The target is the bacterial peptidase M15: MASRRIEDLHPTLQPLARQFVQECKDEGIDVLIYLTYRSGDEQNELYAQGRTKPGKIVTKVKAGHSDHNRMLDGKPASLAFDAVPLRTVDGKKVAIWNDPVLWSKMGEIATNIGLSWGGNWKKFVDKPHFYLKF

The starting design is a 66-residue minibinder: MLDEEEFEKILILVRIKLIEALKFFGKEEAKSYAEFLKKEIREMYKKGLSPKEYTDRLIEAIDKAL

The predicted pose of the binder on its target:
């Protein structure tokens, strides 16, 4: 089952994720972390798609090999989280996908803290993706 | 410039990101995220990082996923 809980991140990443959210908030950016941990069963179900189940191939990795499916001492310990900036519109929080200024600020905050950011990848970027690189 | 292996990796990544968007945010937000992804793919083409053929195929895959 997919998780949004910071507690399901690697212990080293947990305080960085909390710091990231707070520093974004200090800059006026409301951030939703919407994925931290995907279970091994869920990862294997995705892997089966386009192989033993119908559909298109959506992953090349099985349980235990995804940044969102890492374990430490039998507990979730994901090495990445996905986040998106939110805006309040008519009392409702809405994900804001297409604001390059918000993304650039989030990326700057993340890298200053010591996170790696998918928005800095050279070819195809994954701007919601924030991670630890050992 | 993207080669065929890199193109396949991006295609697979785009598919799973759209599945996640549908699951976590529902169809309307997933459409918005799809437009965001297409914009990112078009930017990669404008910067000379992606051939037109691969760019067109990635955009088509996003449109078909929804």
């Amino acid at each position: 089952m997919a998780s949004r809980r910071i507690e399901d991140l690697h212990p080293t990443l947990q305080p960085l994720a909390r710091q990231f959210v707070q520093e974004c908030k200090d800059e006026g950016i409301d951030v939703l972390i919407y994925l931290t941990y995907r279970s091994g069963d869920e990862q294997n179900e995705l892997y089966a798609q386009g192989r033993t189940k119908p559909g298109k191939i959506v992953t090349k990795v099985k349980a235990g090999h995804s940044d969102h499916n890492r374990m430490l001492d039998g507990k979730p310990a994901s090495l990445a989280f996905d986040a998106v900036p939110l805006r309040t519109v008519d009392g409702k929080k809405v994900a804001i996908w297409n604001d390059p200024v918000l993304w650039s600020k989030m990326g700057e905050i993340a890298t200053n803290i010591g996170l790696s950011w998918g928005g800095n990848w050279k070819k195809f970027v994954d701007k919601p993706h924030f991670y630890l690189k050992f | 410039m993207l080669d065929e292996e890199e193109f396949e990796k991006i295609l697979i990544l785009v598919r799973i990101k759209l599945i996640e968007a549908l699951k976590f945010f529902g169809k309307e937000e997933a459409k918005s995220y799809a437009e965001f992804l297409k914009k990112e793919i078009r930017e990669m083409y404008k910067k000379g990082l992606s051939p037109k053929e691969y760019t067109d195929r990635l955009i088509e895959a996003i449109d078909k996923a929804l």

All structures and binding outcomes here are computational predictions, and none has been measured.

## Round 1: Lys17 and Glu29

What happens if the binder's Lys17 goes to Arg and Glu29 to Tyr? Lys17 forms salt bridges with target Asp82 and Asp126, while Glu29 only grazes target Val94, Ala95 and Trp97.

The pair ranks worse, so the starting design remains the running best. Arg17 keeps the bridges and Tyr29 rests against Val94 and Ala95, but binder Phe24 loses a backbone hydrogen bond to target Arg4. Either substitution could be responsible.

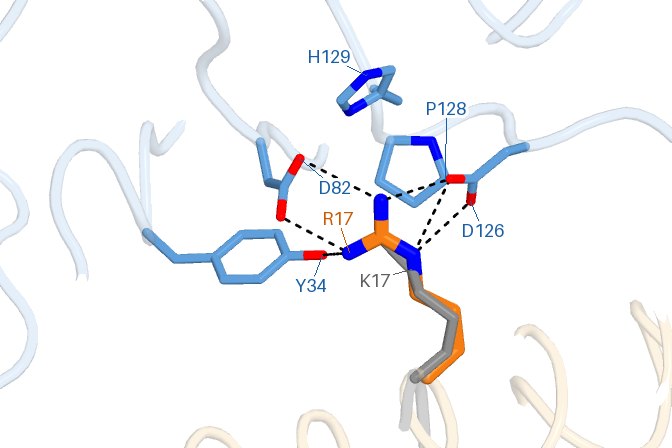
Lys17 to Arg near target Asp82 and Asp126, with the old side chain gray, the new one orange and target residues blue. In every panel, a dashed line is a polar contact in that particular model; the description keeps to bonds found in a majority of the models.

## Round 2: Glu40

How does a charge reversal, Glu40 to Lys, fare? The glutamate lies against target Val125 and forms a salt bridge with target Lys127.

This substitution is predicted to impair binding and is dropped. Lys40 puts a positive charge beside Lys127, probably turning attraction into repulsion, and new contacts elsewhere do not compensate.

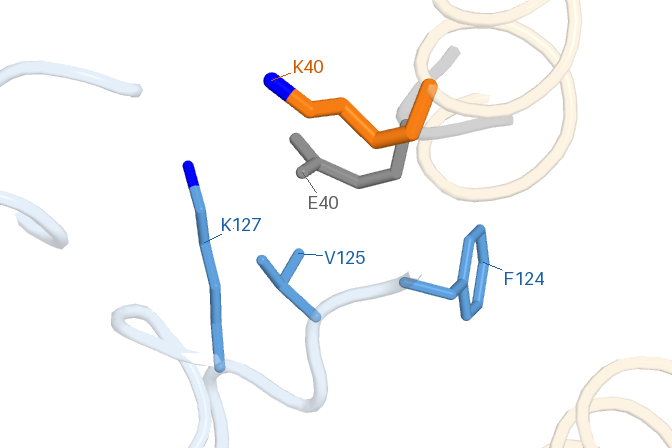
Glu40 to Lys, with target Phe124, Val125 and Lys127.

## Round 3: Glu8

Does the length of an acid matter in Glu8 to Asp? Glu8, in the binder's first helix, pairs with target Lys60.

The predicted effect is neutral, and Glu8 stays. Aspartate makes the same salt bridge, presumably because the flexible lysine can reach either acid.

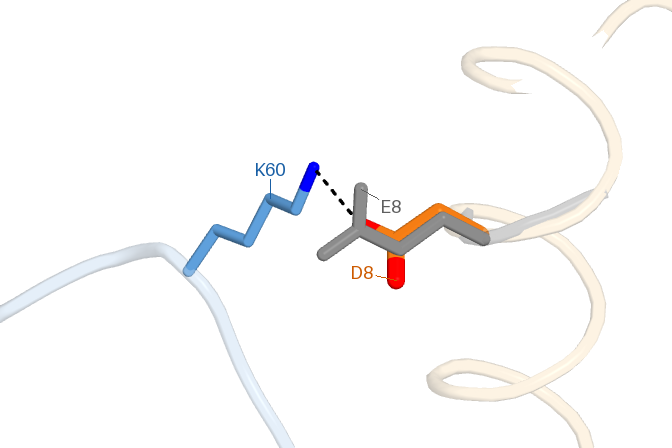
Glu8 to Asp, with target Lys60.

## Round 4: Glu29 and Phe36

What about Glu29 to Gln together with Phe36 to Ile, both in the second helix? Glu29 brushes the target around Ala95, and Phe36 leans on target Trp97 and Lys127.

The design ranks better and becomes the running best. Gln29 meets Ala95 and hydrogen-bonds to Trp97, while Ile36 touches Trp97 and Asn98. Binder Ser32, Tyr33 and Leu37 gain contacts too. A neutral amide and a smaller hydrophobic group may let this helix settle around Trp97, though the credit cannot be divided.

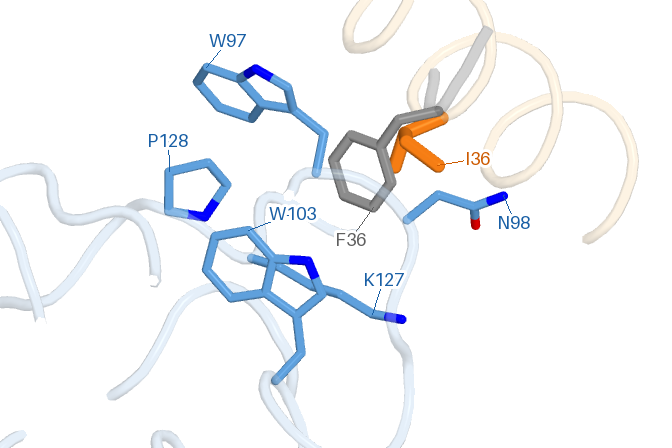
Phe36 to Ile, with target Trp97, Asn98, Trp103 and Lys127.

## Round 5: Phe24 and Phe25

Where do Phe24 to Ala and Phe25 to Tyr lead? Phe24 contacts target Ala2, Tyr34 and Leu35. Phe25 sits in a largely hydrophobic patch of target Leu32, Tyr34, Val84, Ala95 and Trp97.

The pair ranks far worse and is discarded. Ala24 merely skims target Arg4, while Tyr25 keeps the same neighbors. Lost contact at 24 or a poorly accommodated hydroxyl at 25 could explain it, and this round cannot say which.

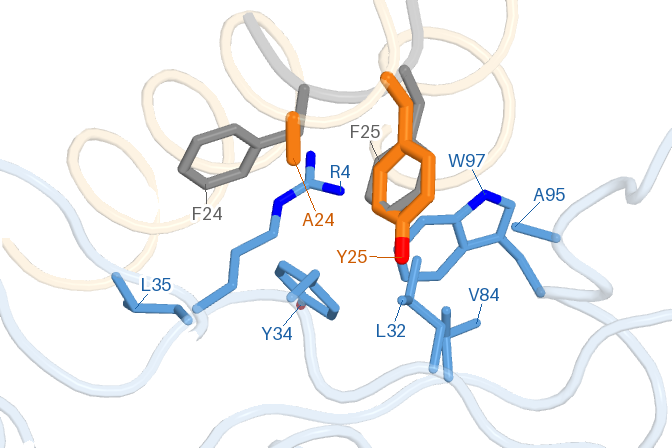
Phe24 to Ala and Phe25 to Tyr, with target Arg4, Leu32, Tyr34, Val84 and Trp97.

## Round 6: Leu49

Does moving a branch point, Leu49 to Ile, make a difference? This binder loop residue has only glancing contact with target Lys122 and Lys123.

The rank is about the same, so leucine stays. Ile49 settles against Lys123, but binder Ile41 loses touch with target Phe124, and the two shifts may cancel.

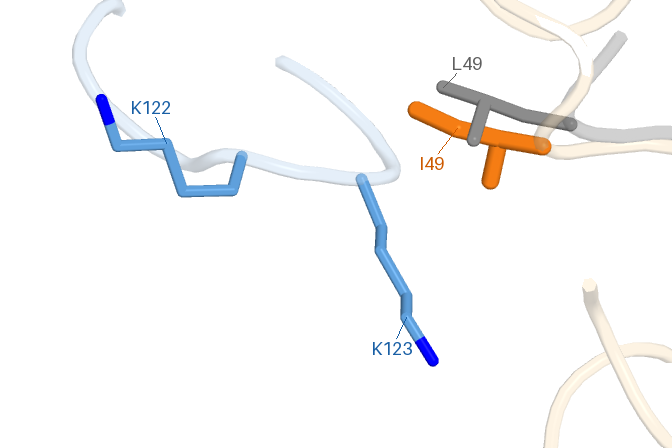
Leu49 to Ile, with target Lys122 and Lys123.

## Round 7: Leu2 and Phe25

How do Leu2 to Tyr and Phe25 to Met work together? Leu2, at the binder's N-terminus, touches target Lys123, and Phe25 occupies the hydrophobic patch beside target Trp97.

They are expected to reduce affinity sharply, and neither is kept. Tyr2 finds no stable partner. Met25 retains target Leu32, Tyr34 and Trp97 but lets go of Val84 and Ala95. A flexible chain may fill the patch less well than a ring, although the loss at position 2 could contribute.

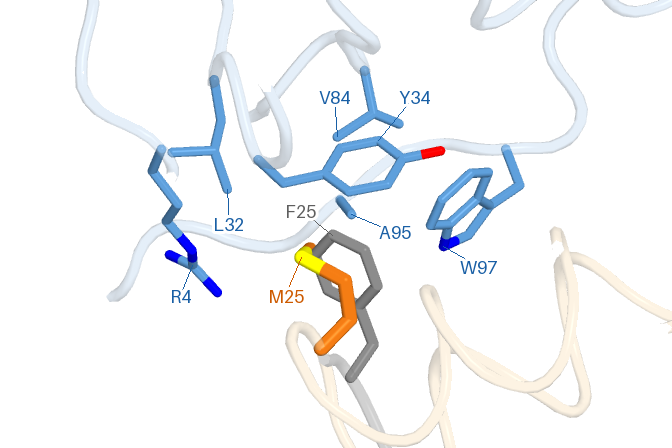
Phe25 to Met, with target Leu32, Tyr34, Val84, Ala95 and Trp97.

## Round 8: Phe24

What follows from Phe24 to Val alone? The ring at the end of the first helix spans target Ala2, Tyr34 and Leu35.

Valine is predicted to improve binding and joins the running best. It holds on to Tyr34 alone, so the gain does not come from added contacts. Perhaps a compact hydrophobic group fits this spot with less crowding.

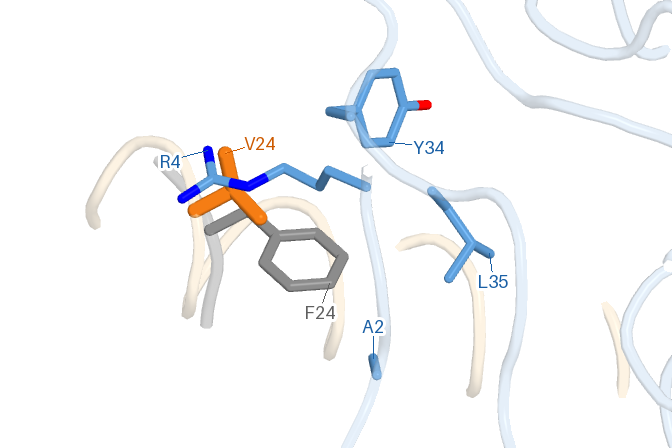
Phe24 to Val, with target Ala2, Arg4, Tyr34 and Leu35.

## Round 9: Lys23

What does Lys23 to Ser do? Lys23 bridges to target Glu42 in the starting design, but has no persistent partner in the running best.

Predicted binding is essentially unchanged, and lysine remains. Serine makes no lasting contact either, which suggests that the bridge contributes little.

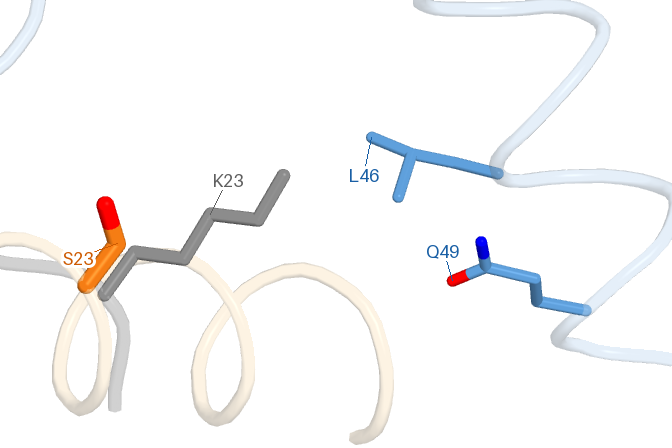
Lys23 to Ser, with target Leu46 and Gln49.

## Round 10: Phe25

How much does one hydroxyl matter, in Phe25 to Tyr by itself? Phe25 is still surrounded by target Leu32, Tyr34, Val84, Ala95 and Trp97.

The predicted effect is strongly negative, so phenylalanine stays. Tyr25 keeps most of these neighbors but loses Tyr34. The patch probably has neither room nor a hydrogen-bond partner for the hydroxyl. This substitution could account for round 5 without any harm from Ala24.

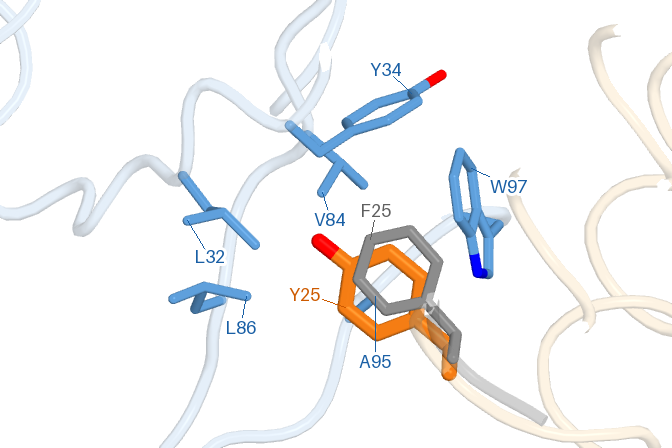
Phe25 to Tyr, with target Leu32, Tyr34, Val84, Ala95 and Trp97.

## Round 11: Ile36 and Leu49

What if Ile36 returns to Phe while Leu49 goes to Glu? Ile36 lies against target Trp97 and Asn98, and Leu49 now rests on target Lys123.

The combination ranks worse and is set aside. Phe36 reaches further, to target Trp103 and Lys127, but binder Leu37 parts from target Phe124. Glu49 forms no steady contact, despite the lysine nearby. The cost could arise at either position.

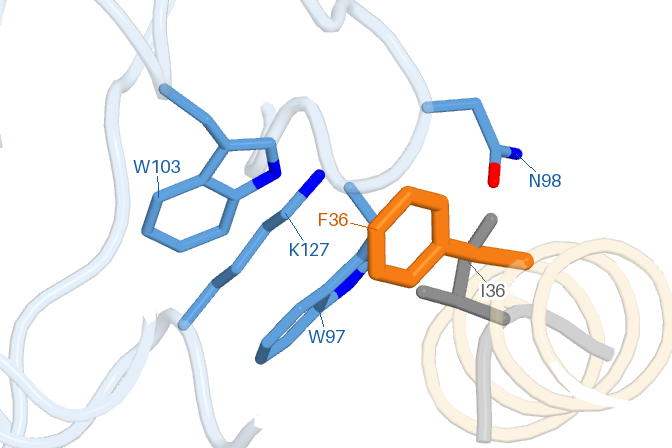
Ile36 to Phe, with target Trp97, Asn98, Trp103 and Lys127.

## Round 12: Glu5 and Ile36

And Ile36 to Phe paired with Glu5 to Tyr? Glu5 only just reaches target Lys60, while Ile36 sits by target Trp97 and Asn98.

This pair is predicted to impair binding and is not adopted. Tyr5 engages nothing consistently. Phe36 again adds target Trp103 and Lys127, and again binder Leu37 leaves target Phe124. The repetition hints that the larger ring displaces the second helix.

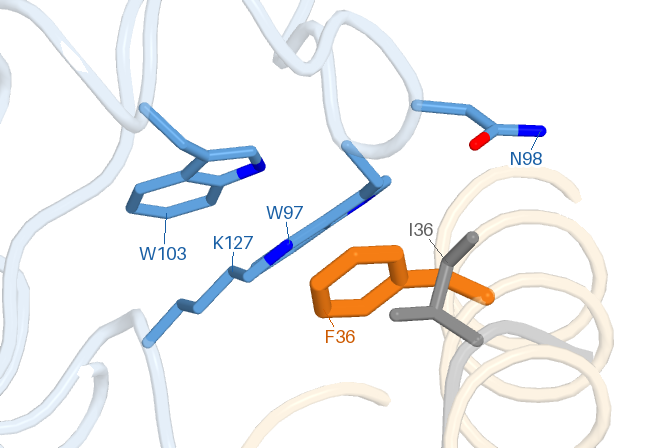
Ile36 to Phe, beside target Trp97, Asn98, Trp103 and Lys127.

## Round 13: Gln29 and Ile36

What comes of Gln29 to Asp with Ile36 to Phe? Gln29 hydrogen-bonds to target Trp97 and the backbone of Ala95, and Ile36 also touches Trp97.

Affinity is expected to fall, so the running best stands. Asp29 keeps a hydrogen bond to Trp97 but loses Ala95. Phe36 adds target Lys127, while binder Leu37, Glu40 and Ile41 lose contacts at target Phe124 and Val125. Phe36 is common to these three setbacks, which implicates it, although it is never tested alone.

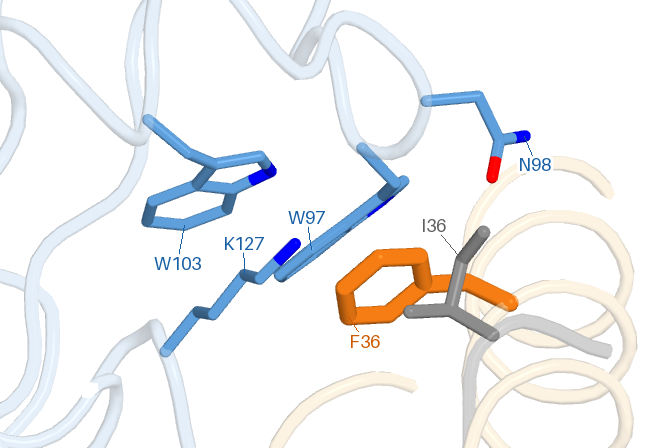
Ile36 to Phe, near target Trp97, Asn98, Trp103 and Lys127.

## Round 14: Tyr45

Does Tyr45 to Lys register? Tyr45, in the second helix, has no regular contact with the target.

The design ranks about level, and tyrosine stays. Lysine is equally out of reach, which probably explains the indifference.

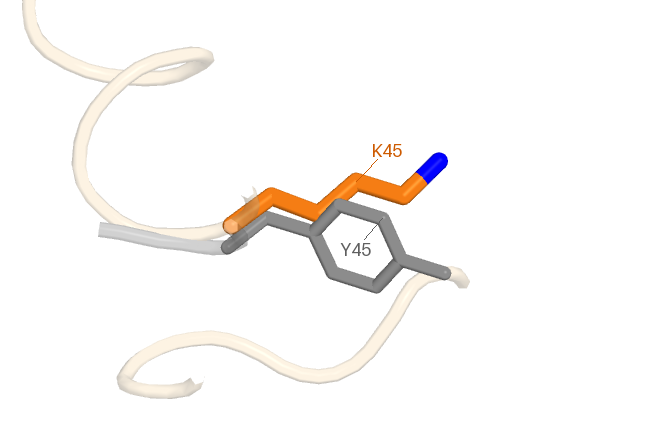
Tyr45 to Lys, with no target residue close enough to draw.

## Round 15: Leu11 and Leu49

What do Leu11 to Trp and Leu49 to Ile bring? Leu11 has no settled partner, and Leu49 contacts target Lys123.

The predicted effect is negligible, and neither is carried forward. Trp11 reaches target Gly50 and Arg51, and Ile49 keeps Lys123. The new contact may be too exposed to solvent to add much.

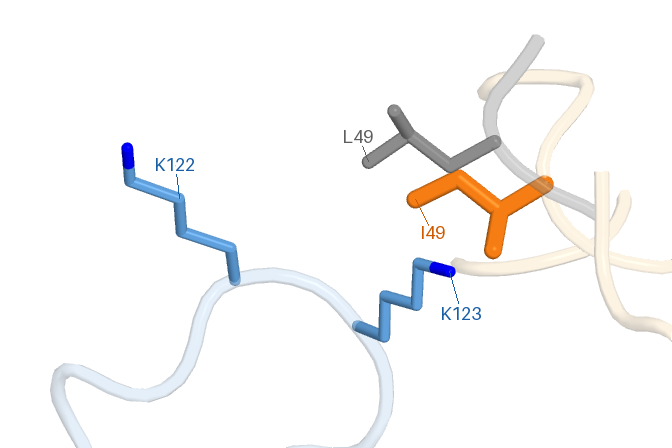
Leu49 to Ile, beside target Lys122 and Lys123.

## Round 16: Gln29 and Leu37

How do Gln29 to Met and Leu37 to Ile fare? Gln29 makes hydrogen bonds at target Ala95 and Trp97, and Leu37 leans on target Phe124.

Together they rank worse and are dropped. Met29 touches target Val94 and Ala95 and keeps its backbone bond to Trp97, but cannot replace the amide's hydrogen bonds. Ile37 still meets Phe124. The missing amide is a plausible cause, though isoleucine may share the blame.

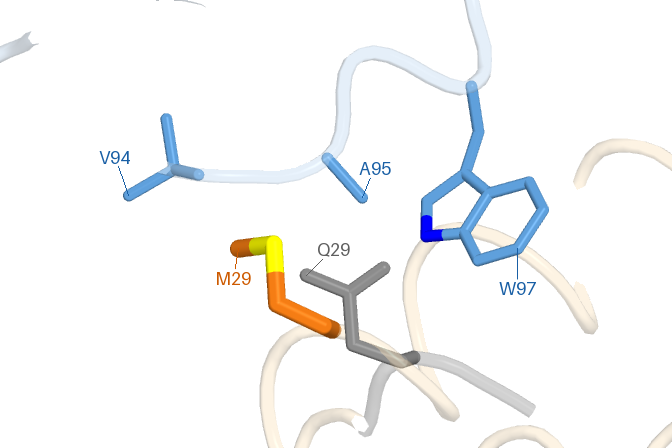
Gln29 to Met, with target Val94, Ala95 and Trp97.

## Round 17: Leu11

Is Leu11 to Met felt at the interface? This first-helix leucine makes no sustained contact with the target.

No appreciable change in affinity is predicted, so Leu11 remains. Methionine finds no partner either. With the tryptophan of round 15, this suggests a tolerant position.

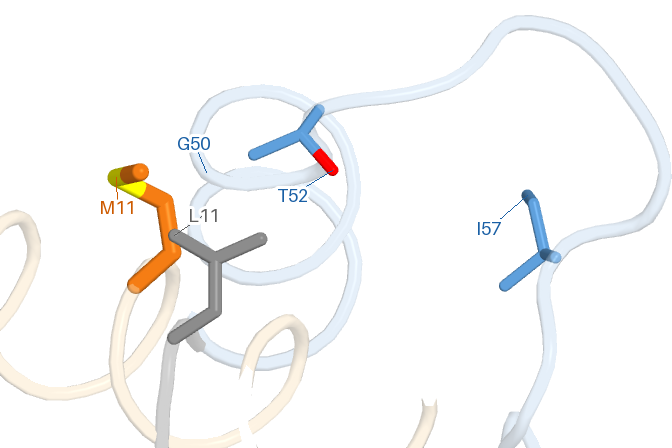
Leu11 to Met, with target Gly50, Thr52 and Ile57.

## Round 18: Glu5 and Ile41

What about Glu5 to Thr with Ile41 to Val? Glu5 grazes target Lys60, and Ile41 presses against target Phe124.

The rank hardly moves, and the running best is retained. Thr5 has no stable contact, Val41 still reaches Phe124, and binder Glu40 now touches that ring too. A somewhat smaller hydrophobic group appears sufficient at 41.

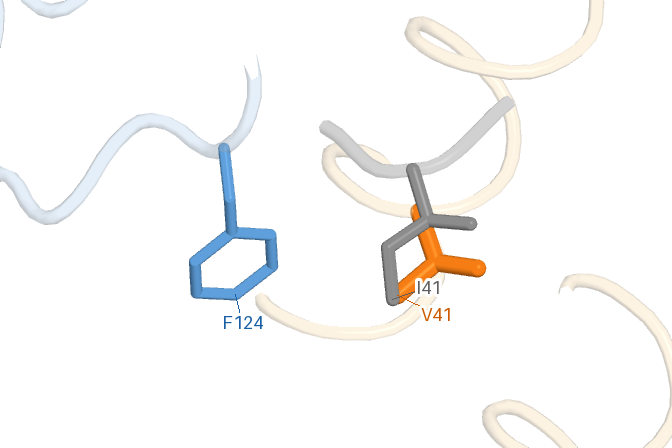
Ile41 to Val, with target Phe124.

## Round 19: Ala30 and Tyr45

What results from Ala30 to Gly combined with Tyr45 to Lys? Both sit in the second helix, and neither has a steady hold on the target.

The pair is expected to enhance affinity and becomes the running best. Neither new residue engages the target, but binder Ala21 gains target Trp97, and binder Glu40 gains target Phe124 as Leu37 loses it. Lys45 alone was neutral in round 14, pointing to Gly30 or the combination. Removing a methyl group may let the helices shift, though the contacts do not establish this.

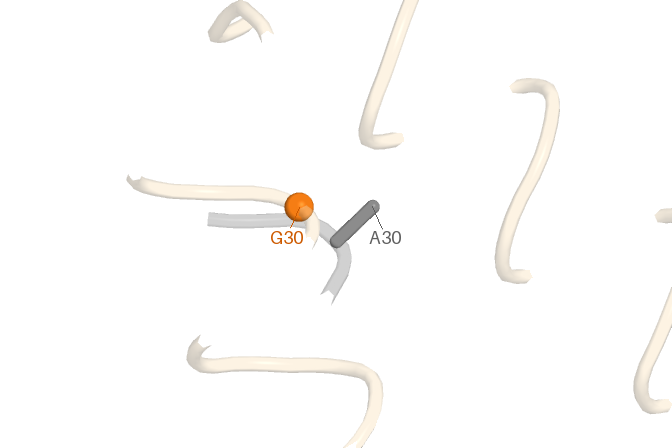
Ala30 to Gly, with no target residue close enough to draw.

## What the target wants

The best design overall comes from round 19: MLDEEEFEKILILVRIKLIEALKVFGKEQGKSYAEILKKEIREMKKKGLSPKEYTDRLIEAIDKAL

It carries Phe24 to Val, Glu29 to Gln, Ala30 to Gly, Phe36 to Ile and Tyr45 to Lys. It ranks far better than the start, and its interface is predicted with confidence.

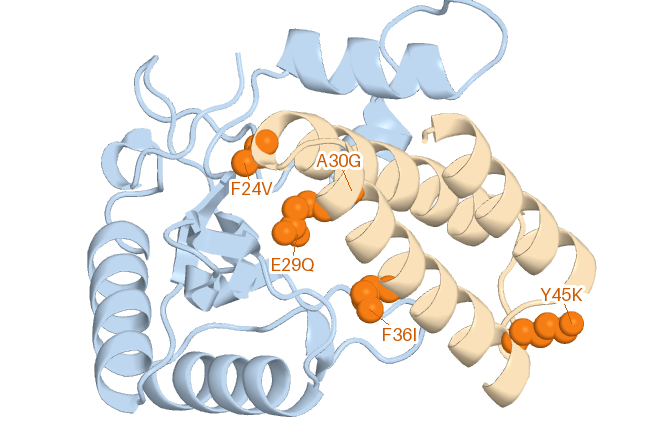
The final complex, with the target pale blue, the binder pale orange and side chains that differ from the start as orange spheres.

Most clearly, the predictions favor phenylalanine at binder position 25, in the patch formed by target Leu32, Tyr34, Val84, Ala95 and Trp97. Beside it they favor a compact valine at 24, against target Tyr34. Around target Trp97 they lean toward a hydrogen-bonding glutamine at 29 and isoleucine at 36, with glycine at 30 possibly helping indirectly. These last three preferences rest on paired substitutions.

The modelled interface also matches charges: binder Glu40 with target Lys127, Lys17 with target Asp82 and Asp126, Glu20 with target Arg38, and Glu6 with target Lys123. Only Glu40 is tested alone. Hydrophobic binder residues Ile10, Leu13, Val14, Ile41 and Met44 gather around target Phe124, while Ile16 and Ile19 cover target Leu46, though most of these are never varied.

The predictions argue against tyrosine at 25 and a positive charge at 40, and less firmly against methionine at 25 and phenylalanine at 36. Positions 8, 11, 23 and 45 appear tolerant of the substitutions tried. Above all, they favor side chains that fit over side chains that simply touch more of the target.